The target is a putative thiamin/hydroxymethyl pyrimidine-binding YkoF domain from Piscirickettsiaceae, and the binder is an antibody Fv, with a heavy chain (HC) and a light chain (LC). Residues are numbered sequentially along each chain shown.

Target sequence: MQVSLDISLYPLNADYAQAILSFISQIESEPGIEVVRNTLSTQVFGDFHQIMQLMTKEIAQVFSEQPESVFVLKLVGQNRAPV

Starting design, heavy and light variable domains: VH: QVQLVQSGAEVKKPGSSVKVSCKASGGSISNAIVSWVRQAPGQGLEWMGWILPAPSLTNYAQKFQGRVIITADESSNTAYMELNSLKSEDTAVYYCAKRQGVVDLLGGPKFTPYLDIWGQGTMVTVSS VL: DIVLTQTPLSLPVSLGDQASISCRSSQSVVTSKGNTYLHWYLQKPGQSPKLLIYKVSNRASGVPDRFSGSGSGTDFTLKISRVEAEDLGVYFCSQEGKYGRVTFGAGTKLELK

Predicted starting complex, target first:
């Protein structure tokens, strides 16, 4: 099942910036998914179950260290990666 | 240069409501945290709450919880603060103020830890 | 919640004097990563507050170097080396807590003798 996920990150405290960058680095390193970064969000394209497992792991890691952070996730049931 | 321009002064009766607007120019409010701060005559600054407009997420000071509603309209680049059940002690100047609250995922985090841009203030007088 | 206590509440000065304003917090405002989000604002008569100093000691853009901030833990100080007429007004310390919540001190009025 192929999906598109748009992720926006709001740290709400400057101390959490490095952990947010580490989060993005981890999702960019995941094999078999495509990651597109822009000025407002990170977009992730690939298999639904793989992406949601990755999000569960990596968002939980951020919240364990910076619980004030806010994630906004928009999910589309099609892979809409740019050509 | 971002600027915040607020609506004009208001005179209200006890028990009524007021809605103050805060229009941004020179930059978008969508990725900002917009705070509302009031100052009663001769008194200090009192933080009321904030809104993060893109997800419409709010956080209110406990003193104002249940009486304040902070909203935003991204299409008009305007934030609003509504205070209900007005009393004479709500007579104050009401300020909006903003800071950057979004991680720039191309260039790194752009979170500012202070209220950088302030509106000119809106006097709200509550009297019979 | 963190309480910020400013002293003095009123500080009469002559132009050219050195001024010193204290801000004390009810608990440490140093984060586990060693940052301190304590700031100073100046509100001139008839104007909205403006940022003066951020993160204890960093001057905002356009702020003269006669303004300096210092302190750690719970004790913070704003100093003005030579007071000028445009420095008159009310000085507020503030801190940012969890979830972007903000606390202000009661203010210190810098005024002519």
């Amino acid at each position: 099942m192929q999906v598109s996920l748009d992720i926006s990150l709001y740290p709400l405290n400057a101390d959490y910036a490095q952990a947010i960058l580490s989060f993005i680095s981890q999702i960019e390193s995941e094999p078999g998914i495509e990651v597109v970064r822009n000025t407002l969000s990170t977009q992730v394209f690939g298999d639904f179950h793989q992406i949601m497992q990755l999000m569960t792991k990596e968002i939980a890691q951020v919240f364990s260290e910076q619980p004030e952070s806010v994630f906004v996730l928009k999910l589309v049931g099609q892979n809409r990666a740019p050509v | 240069q971002v600027q915040l321009v607020q609506s004009g002064a208001e005179v209200k009766k006890p028990g009524s409501s007021v809605k103050v607007s805060c229009k941004a120019s020179g930059g978008s409010i969508s990725n900002a945290i917009v705070s509302w701060v009031r100052q009663a005559p001769g008194q200090g600054l009192e933080w009321m709450g904030w809104i993060l407009p893109a997800p419409s997420l709010t956080n209110y000071a406990q003193k104002f919880q249940g009486r304040v509603i902070i909203t935003a309209d991204e299409s008009s680049n305007t934030a609003y603060m509504e205070l209900n059940s007005l009393k004479s002690e709500d007579t104050a100047v009401y300020y909006c103020a903003k800071r950057q609250g979004v991680v720039d995922l191309l260039g790194g985090p752009k979170f500012t830890p202070y209220l950088d841009i302030w509106g000119q203030g809106t006097m709200v007088t509550v009297s019979s | 919640d963190i309480v910020l206590t400013q002293t003095p509440l009123s500080l009469p000065v002559s132009l050219g004097d050195q001024a010193s304003i204290s801000c004390r917090s009810s608990q440490s405002v140093v984060t586990s990563k060693g940052n301190t989000y304590l700031h100073w604002y100046l509100q001139k008569p008839g104007q909205s507050p403006k940022l003066l100093i951020y993160k204890v000691s960093n001057r905002a853009s356009g702020v003269p170097d006669r303004f300096s901030g210092s302190g750690s833990g719970t004790d913070f100080t704003l100093k003005i080396s030579r007071v000028e007429a445009e420095d008159l007004g009310v000085y507020f310390c503030s801190q940012e807590g969890k979830y972007g919540r903000v606390t202000f001190g009661a203010g210190t009025k810098l005024e002519l003798k």

Every structure and every outcome here is computed; nothing has been measured.

In the starting pose, the antibody sits over a target strand, Leu9 to Pro11, and the loop that follows it, Leu12 to Ala17. From CDR-H2, HC Trp50 rests against target Leu12, while HC Leu52, Ala54 and Pro55 cover target Tyr10. CDR-H3 reaches furthest: HC Val103 pairs backbone to backbone with target Leu9, HC Leu105 touches Ile24 in a target helix, HC Leu106 lies along target residues 37 to 39, and HC Phe111 meets target Asn13 and Ala14. The light chain handles the charged patches. LC Thr31, Asn35 and Tyr37 hydrogen-bond to target Asp15, and LC Lys98 and Tyr99 lie against target Glu68.

The first design combines HC F111G in CDR-H3 with LC K98Y in CDR-L3. Predicted affinity is lower, and the incumbent stays. HC Phe111 covers target Asn13 and Ala14, and LC Lys98 lies against target Glu68; the model gives no reliable placement for either new residue. A likely reason is that glycine has no side chain to replace the phenyl ring, though the pair can't be separated.

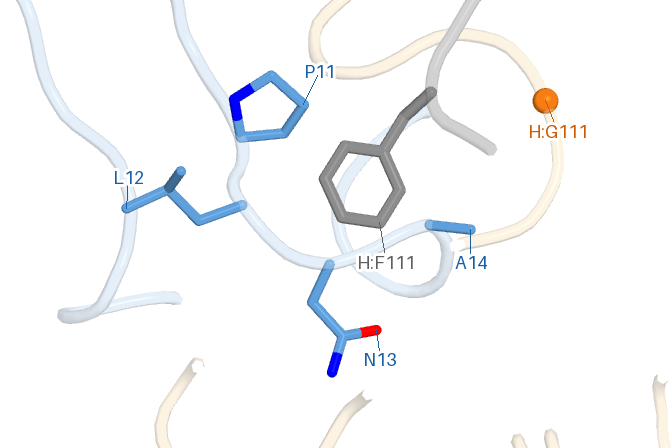
HC F111G near target Pro11, Leu12, Asn13 and Ala14, with the old side chain gray, the new one orange and the target blue, the variant being laid onto the earlier design's pose. Each close-up shows one of several predicted models, with close polar atoms joined by dashes; the discussion ignores those that don't recur across predictions.

Next come two neighbors in CDR-H3, HC L105I and HC L106S. Together they are predicted to be damaging, so neither is kept. HC Leu105 touches target Ile24, Ser41 and Thr42 and hydrogen-bonds through its backbone to target Arg37; HC Leu106 covers Arg37, Asn38 and Thr39. The new contacts are not modelled with confidence. The small, polar serine probably gives up greasy surface, but its share of the loss is unknown.

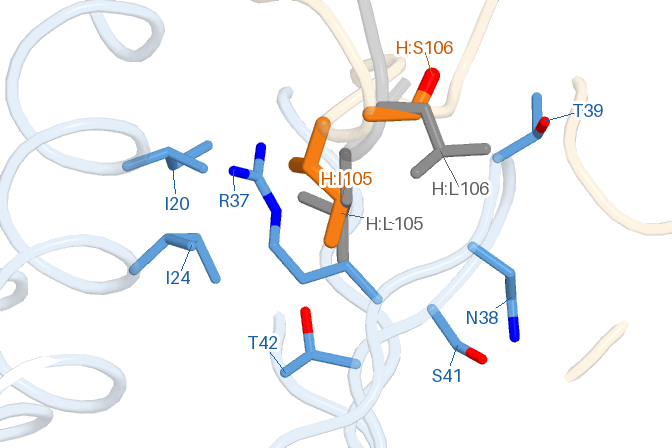
HC L105I and HC L106S beside target Ile20, Ile24, Arg37, Asn38, Thr39, Ser41 and Thr42.

The next design makes a single replacement, HC V103I, in the middle of CDR-H3. It is predicted to be tolerated, with no real change, and the incumbent remains. HC Val103 pairs with the backbone of target Leu9 and touches Pro11 and Ile20. HC Ile103 loses that pairing and meets Tyr10 and Pro11 instead. Both side chains are greasy and similar in size, which may be why the exchange is neutral.

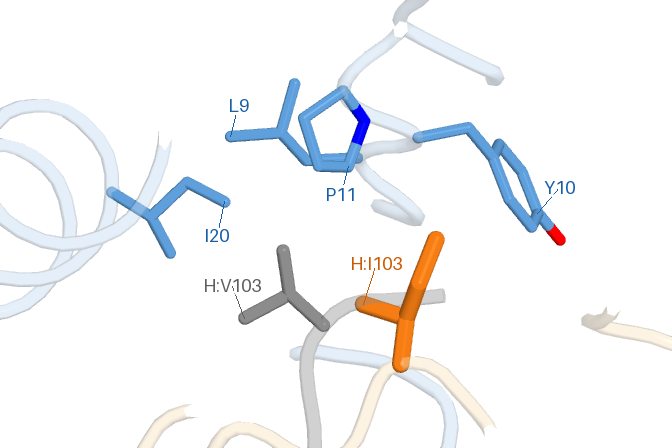
HC V103I beside target Leu9, Tyr10, Pro11 and Ile20.

In CDR-L3, LC Y99W is tested alone. By the model, this design is more likely to bind, and it becomes the incumbent. LC Tyr99 touches only target Glu68. LC Trp99 keeps that contact, adds Leu12 and Pro67, and pairs backbone to backbone with Leu12. The larger aromatic surface plausibly suits this mostly greasy spot.

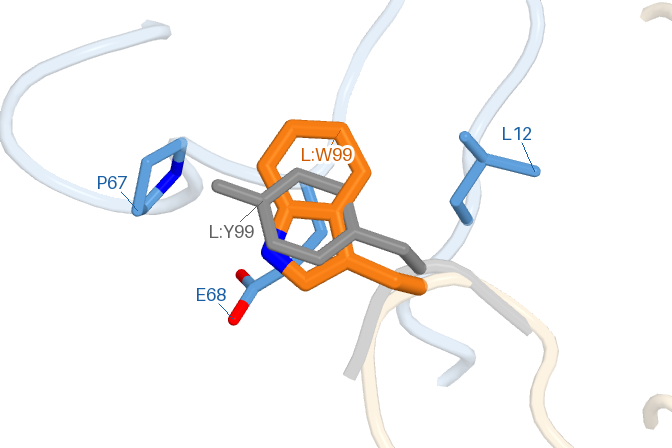
LC Y99W beside target Leu12, Pro67 and Glu68.

Three replacements follow together: HC R99Y, HC V103Y and LC W99K. Predicted affinity is far lower, and all three are dropped. In the incumbent, HC Arg99 only grazes target Leu12, HC Val103 touches Pro11 and Tyr16, and LC Trp99 holds Leu12, Pro67 and Glu68. No new contact can be read with confidence. Trading tryptophan for charged lysine probably costs greasy contact, but the design doesn't isolate it.

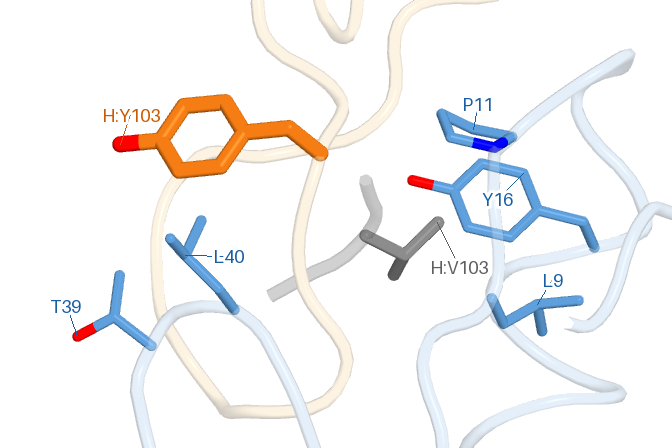
HC V103Y beside target Leu9, Pro11, Tyr16, Thr39 and Leu40.

Another trio is HC G101L, HC K110S and LC W99Y. It is predicted to be strongly damaging, and the incumbent stands. HC Gly101 lies at the edge of target Leu9, Tyr10 and Pro11, HC Lys110 has no steady partner, and LC Trp99 makes the contacts just described. None of the new residues is placed reliably. Leucine's added bulk at a glycine position may be hard to fit, yet blame can't be assigned.

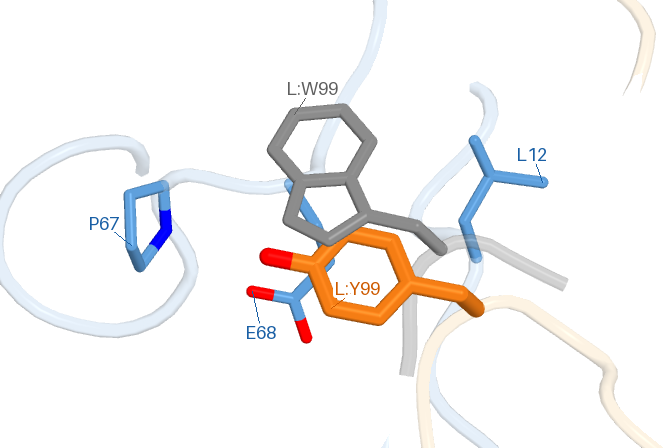
LC W99Y beside target Leu12, Pro67 and Glu68.

The light chain alone changes next, with LC Y37N in CDR-L1 and LC W99Y in CDR-L3. This design is far less likely to bind, by the model, and is set aside. LC Tyr37 lies against target Ala14 and Asp15, and its side chain hydrogen-bonds to Asp15 and to the backbone of Ala14. The replacements have no dependable modelled contacts. Asparagine is polar but much smaller than tyrosine, so lost reach is one plausible cause.

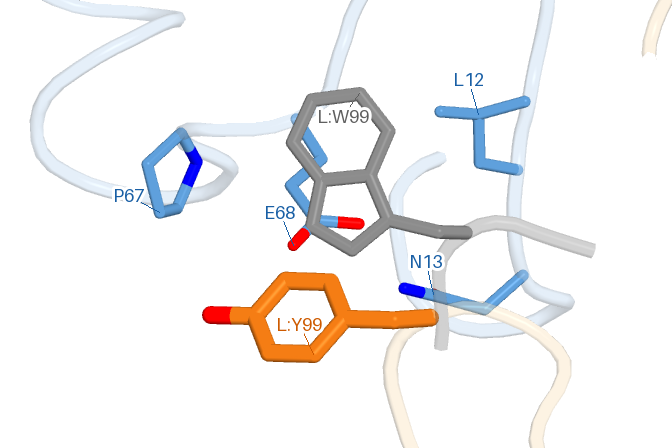
LC W99Y beside target Leu12, Asn13, Pro67 and Glu68.

HC V103I returns, now with HC G107F, also in CDR-H3. Predicted affinity is essentially unchanged, and the incumbent is kept. HC Ile103 touches target Tyr10, where HC Val103 met Pro11 and Tyr16. HC Gly107 only brushes Arg37, and HC Phe107 finds no steady partner. Nearby, HC Leu105 pairs with the backbone of target Thr39 but leaves Ile24. These gains and losses may simply offset one another.

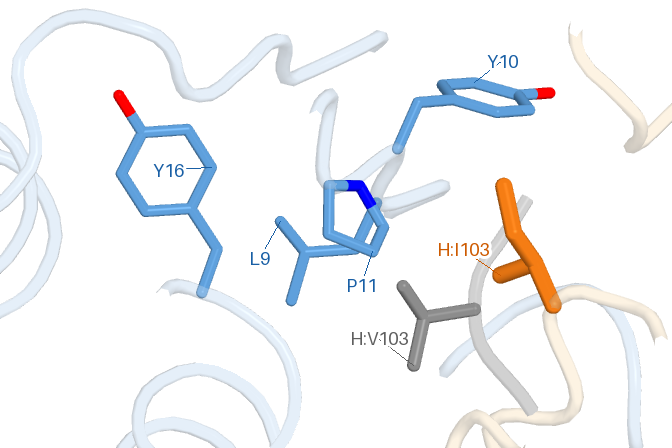
HC V103I beside target Leu9, Tyr10, Pro11 and Tyr16.

The next design joins HC L105I, LC K33N and LC G100F. It is predicted to be strongly advantageous, and all three replacements carry forward. The pose shifts. HC Ile105 now pairs with the backbone of target Leu9 and touches Leu9, Pro11, Tyr16 and Ile20. LC Asn33 hydrogen-bonds to Asp15, which LC Lys33 only touched. LC Phe100 keeps the backbone pairing with Leu12 and adds side-chain contact with Leu12, Asn13 and Ala14. More greasy contact is a reasonable explanation, but the three effects can't be separated.

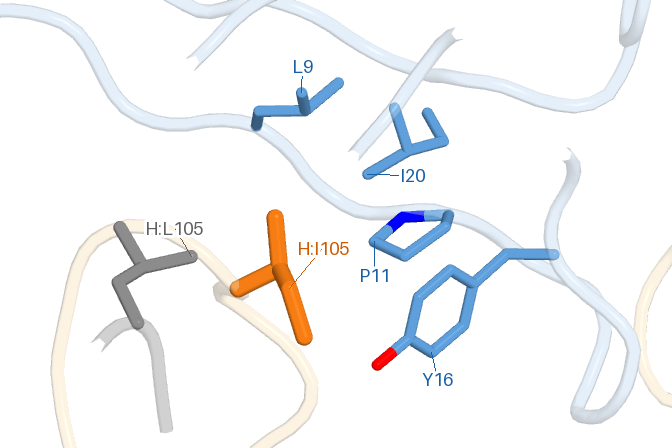
HC L105I beside target Leu9, Pro11, Tyr16 and Ile20, with the old binder laid onto the new pose.

Two CDR-L3 neighbors change next, LC G97T and LC K98R. Predicted affinity is lower, and the incumbent is unchanged. LC Arg98 forms a salt bridge with target Glu68, where LC Lys98 only touches it, while LC Thr97, like the glycine before it, has only marginal contact. These contacts don't explain the loss.

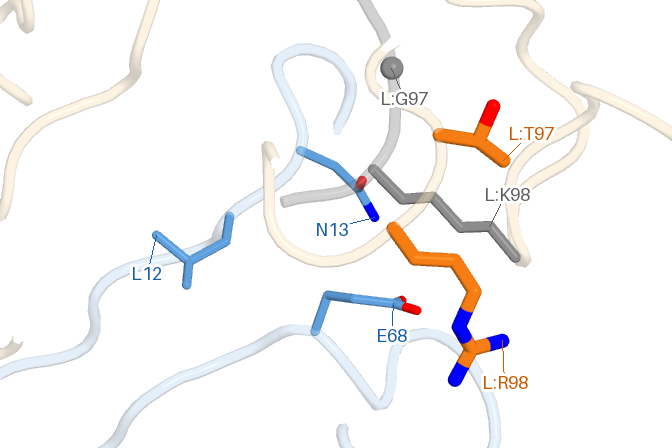
LC K98R and LC G97T near target Leu12, Asn13 and Glu68.

HC V103R is now paired with LC F100N. The pair is predicted to be severely damaging, and neither is kept. HC Val103 skirts target Leu9, Tyr10 and Pro11; LC Phe100 covers Leu12, Asn13 and Ala14. The new residues have no reliable placement. Putting charge and polarity where greasy side chains sat is the likely problem, with the shares unknown.

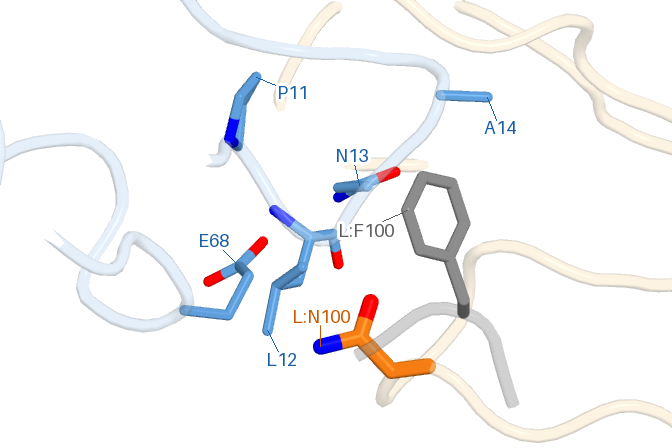
LC F100N near target Pro11, Leu12, Asn13, Ala14 and Glu68, with the variant laid onto the earlier design's pose.

In CDR-L1, LC T31I stands alone. By the model, this design is less likely to bind, and threonine stays. LC Ile31 still touches target Asp15 but loses the hydrogen bond. LC Lys98 gains a salt bridge with Glu68, while LC Tyr37 loses its bond to the backbone of Ala14. Isoleucine's side chain can't hydrogen-bond, which probably matters beside a charged aspartate.

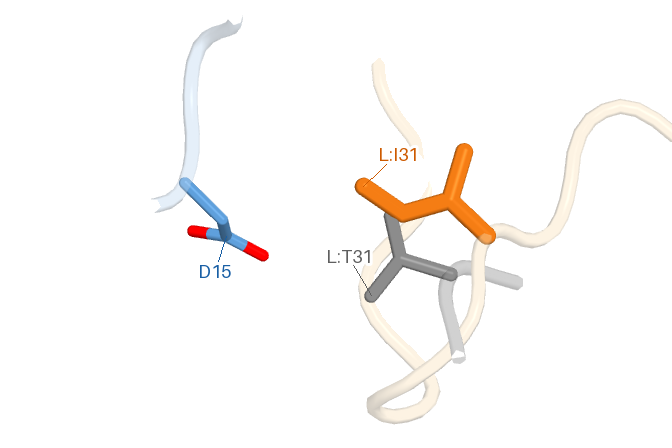
LC T31I beside target Asp15.

LC Y37W is another single replacement in CDR-L1. It is predicted to be damaging, so tyrosine remains. LC Trp37 still lies against target Ala14 and Asp15, but both side-chain hydrogen bonds, to Asp15 and to the backbone of Ala14, are gone. Aromatic size alone apparently doesn't make up for that lost polar contact.

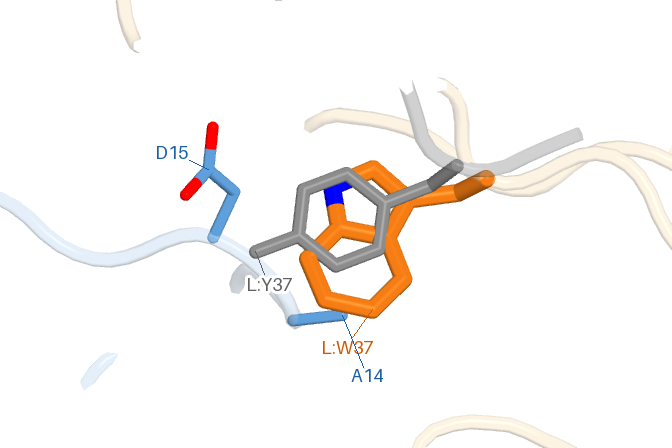
LC Y37W beside target Ala14 and Asp15.

Back in CDR-H3, HC D104N and HC I105F arrive together. Predicted affinity is higher, and both enter the incumbent. HC Asp104 hydrogen-bonds to target Ser8 and to the backbone of Leu9; HC Asn104 bonds instead to the backbone of Leu40 and still touches Tyr10. HC Phe105 keeps everything isoleucine had and adds Leu21 and Ile24. The larger greasy ring probably helps, though the aspartate change may contribute too.

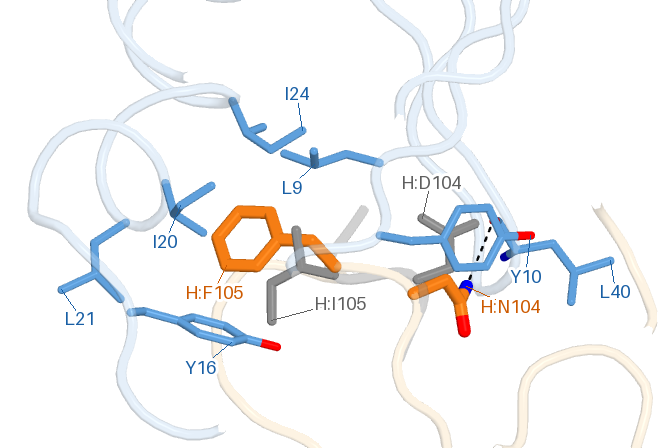
HC I105F and HC D104N beside target Leu9, Tyr10, Tyr16, Ile20, Leu21, Ile24 and Leu40.

The following design takes HC F105W, HC P109G and LC W99Y. The set is predicted to be tolerated, about level with the incumbent, which stays. HC Trp105 loses target Ile24 but hydrogen-bonds to the backbone of Ile20. HC Gly109 no longer meets Tyr16. LC Tyr99 keeps its backbone pairing with Leu12 and its contact with Glu68, but its side chain leaves Leu12. Tryptophan is also large and aromatic, so it may serve much as phenylalanine does at HC 105.

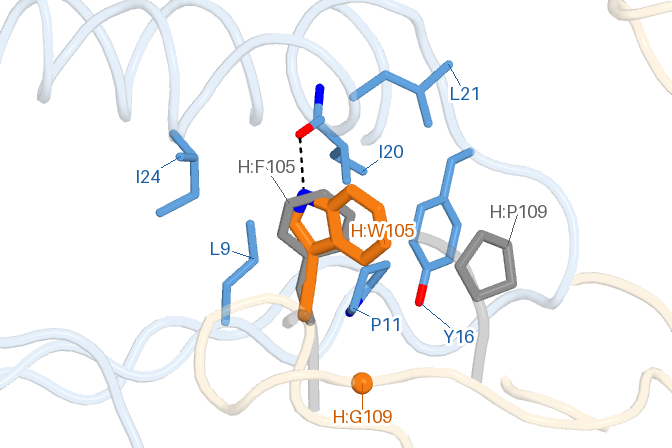
HC F105W and HC P109G beside target Leu9, Pro11, Tyr16, Ile20, Leu21 and Ile24.

HC N31Y, HC L52M and LC F100M touch three different loops. This design is less likely to bind, by the model, and the incumbent holds. HC Tyr31 adds target Val72 but gives up asparagine's hydrogen bond to Tyr10. HC Met52 still meets Tyr10. LC Met100 pairs with the backbone of Leu12 but leaves Ala14. The lost hydrogen bond may contribute, but no single replacement can be blamed.

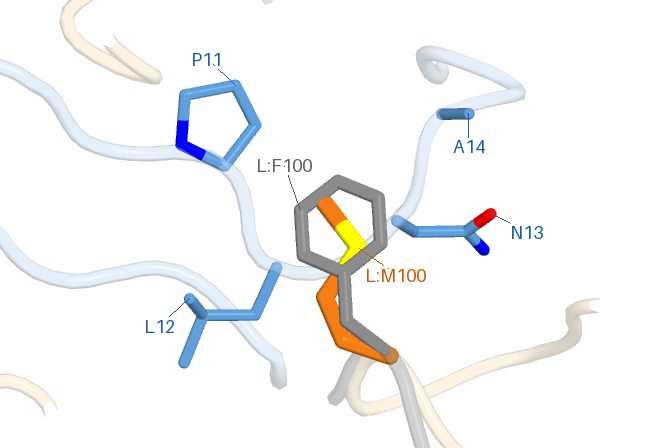
LC F100M beside target Pro11, Leu12, Asn13 and Ala14.

Finally for CDR-L3, LC G97R is tried alone. It is predicted to be tolerated, with no meaningful change, and glycine is retained. LC Gly97 just reaches target Asn13, and LC Arg97 just reaches Ala14. With so little contact either way, the position probably has little influence.

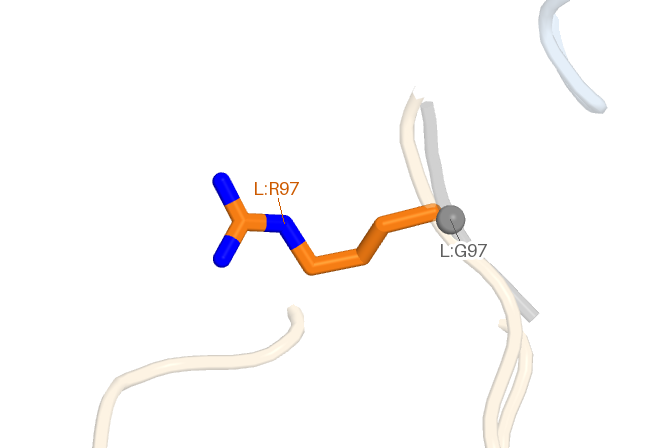
LC G97R, where no target residue is close enough to be drawn.

The best design overall is therefore the one that brought in HC D104N and HC I105F. Relative to the start it carries HC D104N, HC L105F, LC K33N, LC Y99W and LC G100F, and its predicted affinity is far higher.

Best design, heavy and light variable domains: VH: QVQLVQSGAEVKKPGSSVKVSCKASGGSISNAIVSWVRQAPGQGLEWMGWILPAPSLTNYAQKFQGRVIITADESSNTAYMELNSLKSEDTAVYYCAKRQGVVNFLGGPKFTPYLDIWGQGTMVTVSS VL: DIVLTQTPLSLPVSLGDQASISCRSSQSVVTSNGNTYLHWYLQKPGQSPKLLIYKVSNRASGVPDRFSGSGSGTDFTLKISRVEAEDLGVYFCSQEGKWFRVTFGAGTKLELK

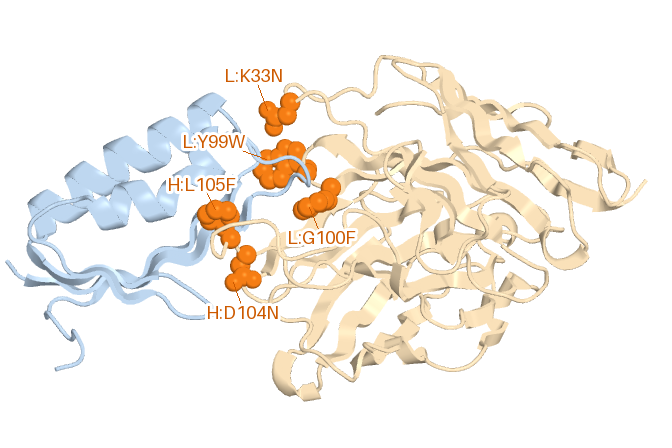
The whole final complex, target pale blue and binder pale orange, with the side chains that differ from the start as orange spheres.

What does this target want from a binder? The predictions favor a large greasy residue at HC 105, against target Leu9, Pro11, Tyr16 and the helix residues Ile20, Leu21 and Ile24. Phenylalanine is the choice in the best design, and tryptophan holds level in a mixed design. At LC 100, phenylalanine over Leu12, Asn13 and Ala14 is favored; asparagine and methionine both appear in weaker designs, though never alone. At LC 99, tryptophan beats tyrosine when tested by itself, but a later mixed design with tyrosine comes out level, so that preference may depend on its surroundings.

Target Asp15 calls for hydrogen-bonding side chains. Threonine at LC 31 and tyrosine at LC 37 are each supported by a single replacement that lowers predicted affinity, and asparagine at LC 33 belongs to a successful group. At HC 103, valine and isoleucine look interchangeable, while tyrosine and arginine occur only in much weaker mixed designs. LC 97 tolerates arginine and offers little to gain.

The predictions advise against removing the hydrogen bonds to Asp15, and they give reason for caution about placing polar or charged groups against the greasy strand and loop. They also warn against trusting a new salt bridge by itself: arginine at LC 98 gains one with Glu68, yet its design is still predicted to be weaker.